The target is a PD-(D/E)XK nuclease family protein from Acinetobacter, possibly one domain of a longer chain. This family is best known for enzymes that cut nucleic acids. The binder is a 67-residue minibinder. Every structure and outcome here is computed: it reports how a prediction model sees the interface, and no laboratory has tested it.

Target sequence: MDWSDLDQNAAEAIGHSLVQKYITHIAPTQKFIGVEVRCESLILADLGIELTGIIDRIYENNEGELGIGDLKSGKNAVASDGTVKTVGHTPQMGIYTVLASHALQEPVLAPARIYGLTTGKTDKGQHVGIGEIDSPAEVLLGTEEEPGLLHHAAKLIKHGVFYGNSKSMMCHDKYCPVYHTCKFRK
Starting binder sequence: QEIELEANADMSEDEKDDMAEEAEYDFYEALEEKGSFEDPEVQSALFFYIYFSLFGIGKNIHFRFFN

The site combines several surfaces. The target's strand from Gly48 to Ile54 offers an open edge, and its helices supply nonpolar residues such as Pro91, Leu149, Ala153 and Ile157. Lys75 and Lys85 add positive charge on one loop, while Met170 and Tyr175 sit on another. The binder answers with two helices and a short strand that pairs with the target's strand.

Each trial changes the template, meaning the best design so far. Only an advantageous change is carried forward.

Trial 1: N60H

Binder Asn60, in the loop before the strand, pairs backbone to backbone with the target's Ile54. Can a histidine take its place?

Result: The change is predicted to be tolerated, and the template stays as it was. His60 keeps the same backbone pairing. Since that bond does not use the side chain, the swap probably costs little.

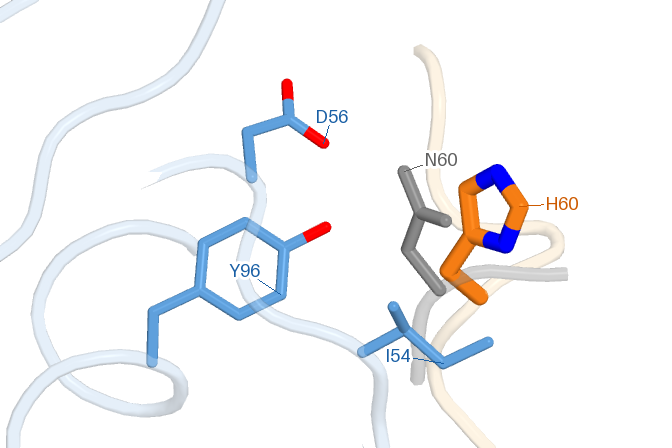
Close-up of N60H, with the old side chain in gray, the new one in orange and the target's Ile54, Asp56 and Tyr96 in blue. The close-ups each come from a single predicted structure, whose polar contacts are dashed; a bond that most other predictions lack is treated as absent in the text.

Trial 2: S53A

Binder Ser53, on helix 2, uses its side chain to hydrogen-bond to the backbone of the target's Gly88 and Gln92, and it also rests against Pro91. What if the hydroxyl goes?

Result: Little changes overall; S53A is predicted to be tolerated but is not adopted. Ala53 loses both hydrogen bonds and keeps Pro91. The remaining nonpolar contact may be enough here.

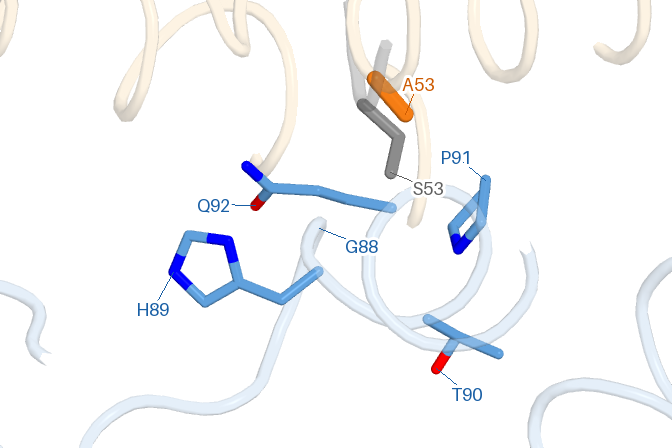
Close-up of S53A beside the target's Gly88, His89, Thr90, Pro91 and Gln92.

Trial 3: R64H

Binder Arg64, in the strand, pairs through its backbone with the target's Glu50. Does the position need arginine?

Result: Histidine is predicted to be tolerated, with no gain to carry forward. His64 keeps the backbone pairing and now also touches Glu50 with its side chain, although the pairing between binder Asn60 and the target's Ile54 disappears. The preserved strand bond likely matters more than which side chain sits here.

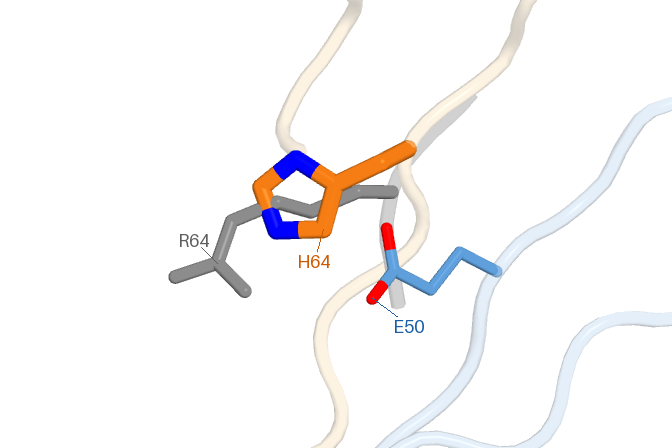
Close-up of R64H and the target's Glu50.

Trial 4: F63M

Binder Phe63, also in the strand, lies against the target's Ile49 and Leu51. Would a flexible, unbranched nonpolar side chain do as well as a ring?

Result: F63M is predicted to be advantageous, a plain improvement, and it joins the template. Met63 holds Ile49 and Leu51 and reaches Leu150 too. Methionine probably suits this greasy patch because it is both nonpolar and flexible.

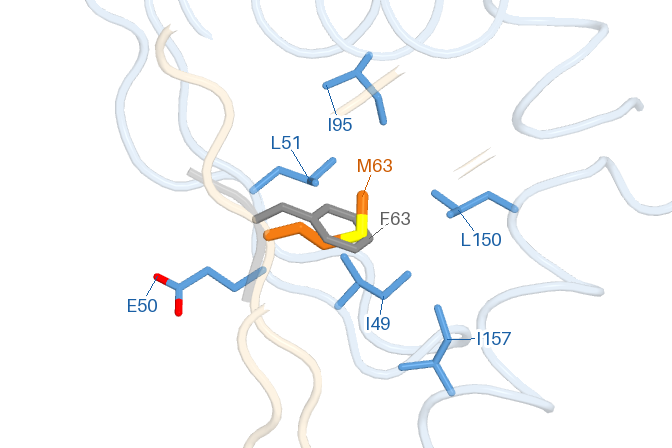
Close-up of F63M among the target's Ile49, Glu50, Leu51, Ile95, Leu150 and Ile157.

Trial 5: H62D

Binder His62 pairs backbone to backbone with the target's Thr52. Can this strand position carry a negative charge?

Result: Yes, as far as the model can tell: the change is predicted to be tolerated, and the template is kept. Asp62 makes the same backbone pairing. Neither side chain has a listed contact, which may be why the swap is neutral.

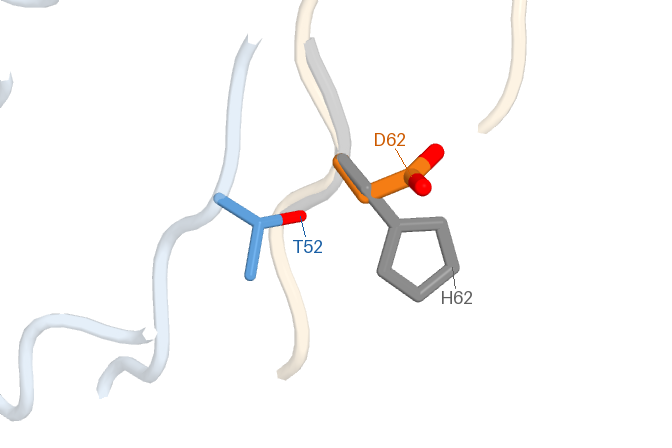
Close-up of H62D and the target's Thr52.

Trial 6: F66D

Binder Phe66, near the end of the strand, covers the target's Ile43, Gly48, Ile49 and Glu50 and pairs with the backbone of Gly48. What happens when that ring becomes a small acid?

Result: Perhaps surprisingly, this too is predicted to be tolerated, though it is not carried forward. Asp66 gives up the packing but keeps the Gly48 pairing, and its backbone gains a hydrogen bond to Lys158. The backbone bonds may offset the lost nonpolar contact.

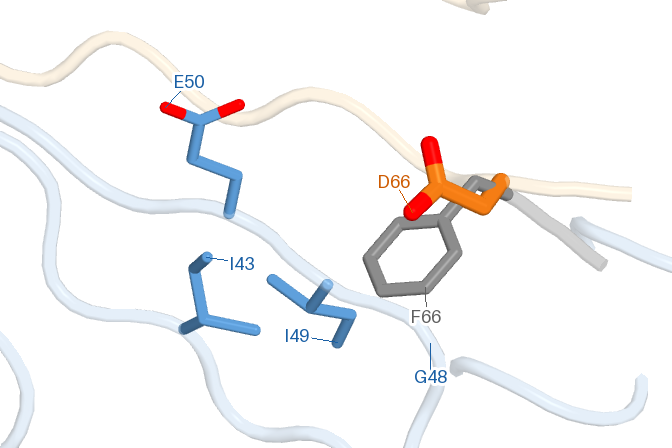
Close-up of F66D near the target's Ile43, Gly48, Ile49 and Glu50.

Trial 7: E21M

Binder Glu21, on helix 1, forms a salt bridge with the target's Lys85 and lies against Lys85 and Val87. Is its charge essential?

Result: Apparently not. The change is predicted to be tolerated, leaving the template alone. Met21 loses the salt bridge but still touches both residues; its nonpolar contact with Val87 may compensate.

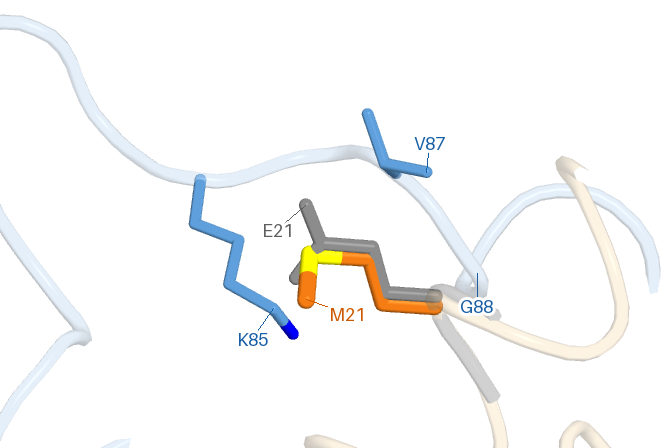
Close-up of E21M with the target's Lys85, Val87 and Gly88.

Trial 8: F27M

Binder Phe27, further along helix 1, packs against the target's Leu149. Does methionine serve here as well?

Result: It is predicted to be tolerated, no better and no worse, so Phe27 remains. Met27 keeps the Leu149 contact, as expected when one nonpolar side chain replaces another. Some polar contacts elsewhere drop out, including the salt bridge between binder Asp17 and the target's Lys85.

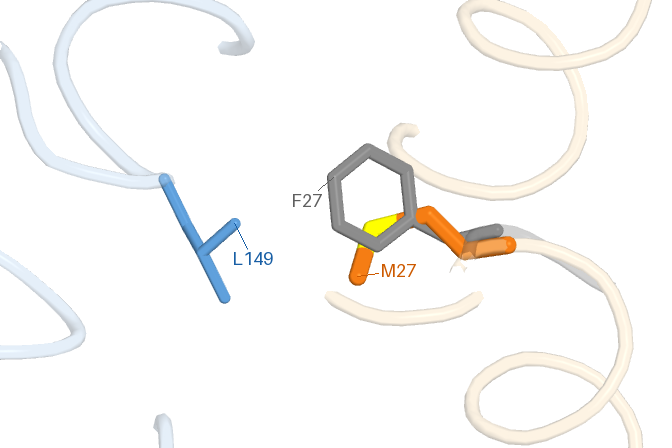
Close-up of F27M against the target's Leu149.

Trial 9: Y25F

Binder Tyr25, on helix 1, rests on the target's Val87. Does its hydroxyl matter?

Result: Removing it is predicted to be tolerated, and the template does not move. Phe25 still packs on Val87. That contact is nonpolar, so the ring probably does the work.

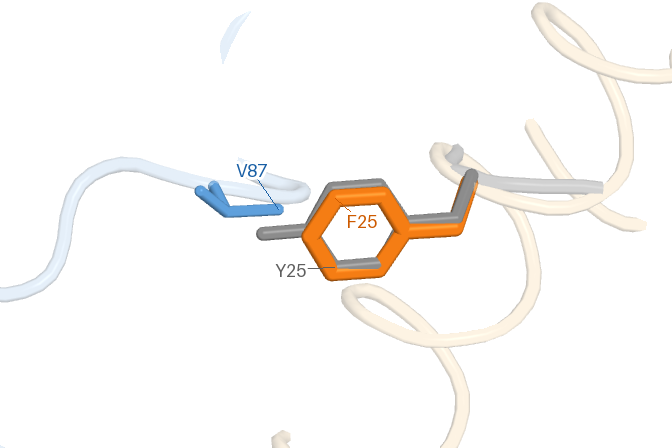
Close-up of Y25F over the target's Val87.

Trial 10: E13D

Binder Glu13, at the start of helix 1, makes only glancing contact with the target's Met1 and Asp2. Does shortening this acid matter?

Result: The shorter side chain is predicted to be tolerated; Glu13 stays. Asp13 has no steady contact with the target. So little was touching before that there was probably little to lose.

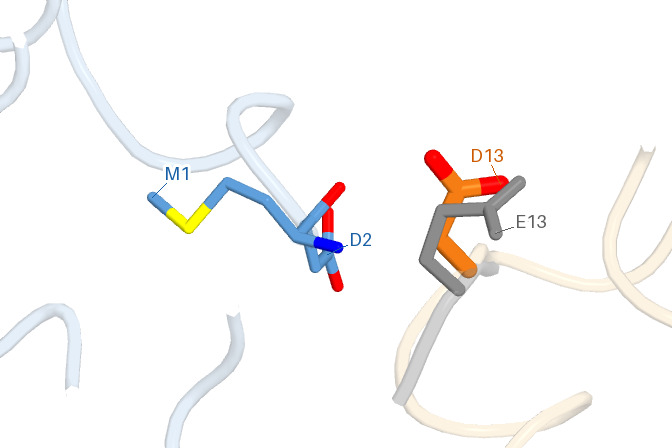
Close-up of E13D near the target's Met1 and Asp2.

Trial 11: A23E

Binder Ala23, on helix 1, sits against the target's Met170. Is there room for a longer, charged side chain?

Result: A23E is predicted to be damaging, and it is rejected. Glu23 merely grazes Ser168 and Met170. A bulky charge is likely a poor partner for nonpolar Met170, even though a new salt bridge forms between binder Glu38 and the target's Lys155.

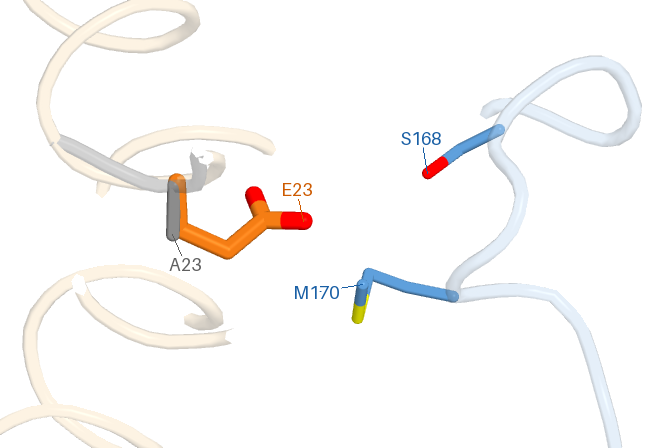
Close-up of A23E beside the target's Ser168 and Met170.

Trial 12: E24K

Binder Glu24, the next residue on helix 1, packs on the target's Val87 and Gly88, and its side chain hydrogen-bonds to the backbone of Gly88. Can the charge be reversed?

Result: The model says no: the change is predicted to be damaging, and Glu24 is retained. Lys24 still touches Gly88 but loses both the hydrogen bond and Val87. The missing hydrogen bond is a likely part of the cost.

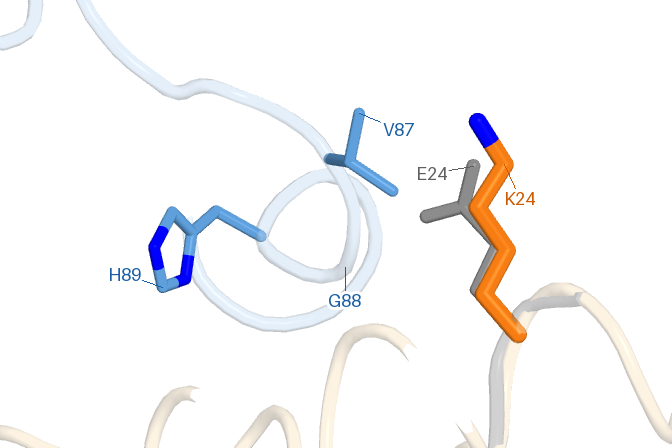
Close-up of E24K near the target's Val87, Gly88 and His89.

Trial 13: L46Y

Binder Leu46, on helix 2, packs on the target's Leu149, His152 and Ala153. Could a larger ring with a hydroxyl add to this contact?

Result: L46Y is predicted to be strongly damaging, so Leu46 stays. Yet Tyr46 keeps all three contacts, adds Leu156 and hydrogen-bonds to the backbone of Leu149 and Ala153. The local contacts do not explain the drop; the extra bulk may strain the fit.

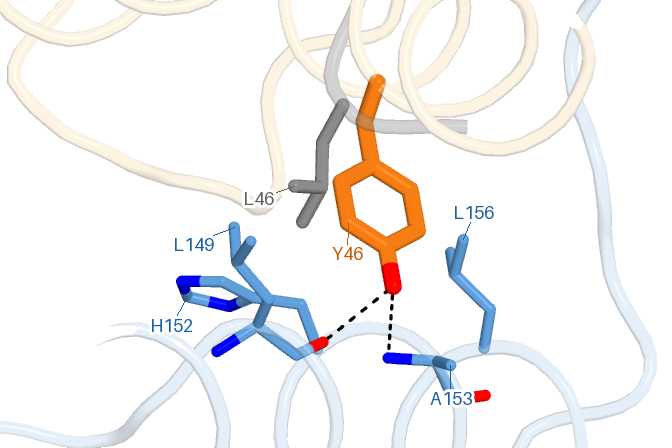
Close-up of L46Y among the target's Leu149, His152, Ala153 and Leu156.

Trial 14: N67E

Binder Asn67, the last residue, lightly touches the target's Lys158. Would an acid hold that lysine better?

Result: No gain appears; the change is predicted to be tolerated and is left out. Glu67 has no steady contact with the target. Opposite charges alone do not seem to secure a contact at this chain end.

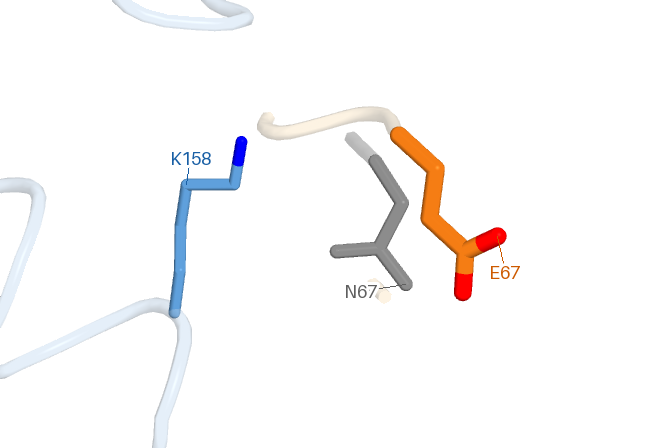
Close-up of N67E and the target's Lys158.

Trial 15: K59S

Binder Lys59, in the loop before the strand, has no steady contact with the target. What does a small, uncharged side chain do there?

Result: K59S is predicted to be advantageous, another plain step up, and it enters the template. Ser59 lightly touches the target's Gln92 and Tyr96. Salt bridges also appear from binder Asp18 to Lys75 and from Glu38 to Lys155, while other contacts vanish. These mixed shifts do not clearly explain the gain.

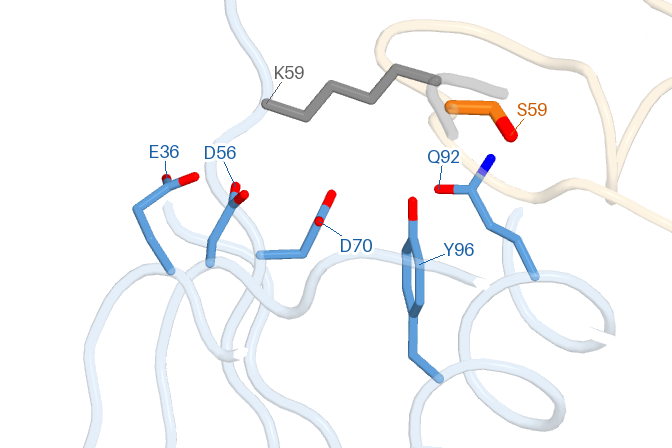
Close-up of K59S with the target's Glu36, Asp56, Asp70, Gln92 and Tyr96.

The best design

The best design carries F63M and K59S. It is predicted to be far better than the starting binder, with a confidently modelled interface.

Final binder sequence: QEIELEANADMSEDEKDDMAEEAEYDFYEALEEKGSFEDPEVQSALFFYIYFSLFGIGSNIHMRFFN

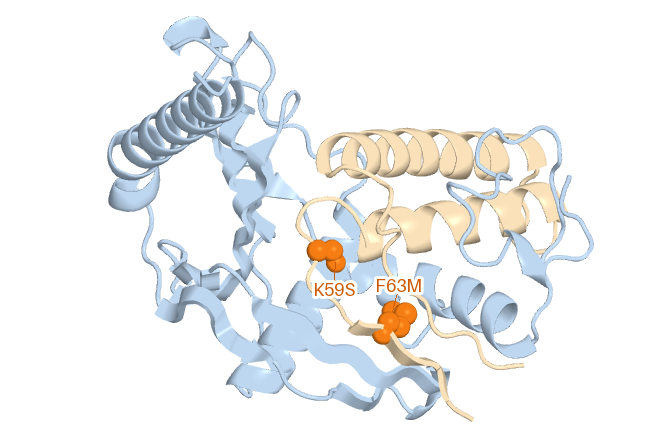
The whole final complex, with the target in pale blue, the binder in pale orange and the side chains that differ from the start as orange spheres.

What this target wants from a binder

On helix 1, the predictions favor a small residue at position 23, against the target's Met170, and glutamate at 24, where it can hydrogen-bond to the backbone of Gly88. Avoid glutamate at 23 and lysine at 24. Positions 21, 25 and 27 need contact with Val87 or Leu149 more than one exact side chain.

On helix 2, keep leucine at 46; tyrosine fares much worse there despite its extra contacts. Position 53 accepts alanine as well as serine.

Along the strand, the predictions favor backbone pairing with the target's Gly48, Glu50 and Thr52. Methionine is preferred to phenylalanine at 63, while 62, 64 and 66 accept quite different side chains. In the loop before it, serine is preferred to lysine at 59, for reasons the contacts leave open.

Above all, a longer list of contacts does not guarantee a better predicted binder.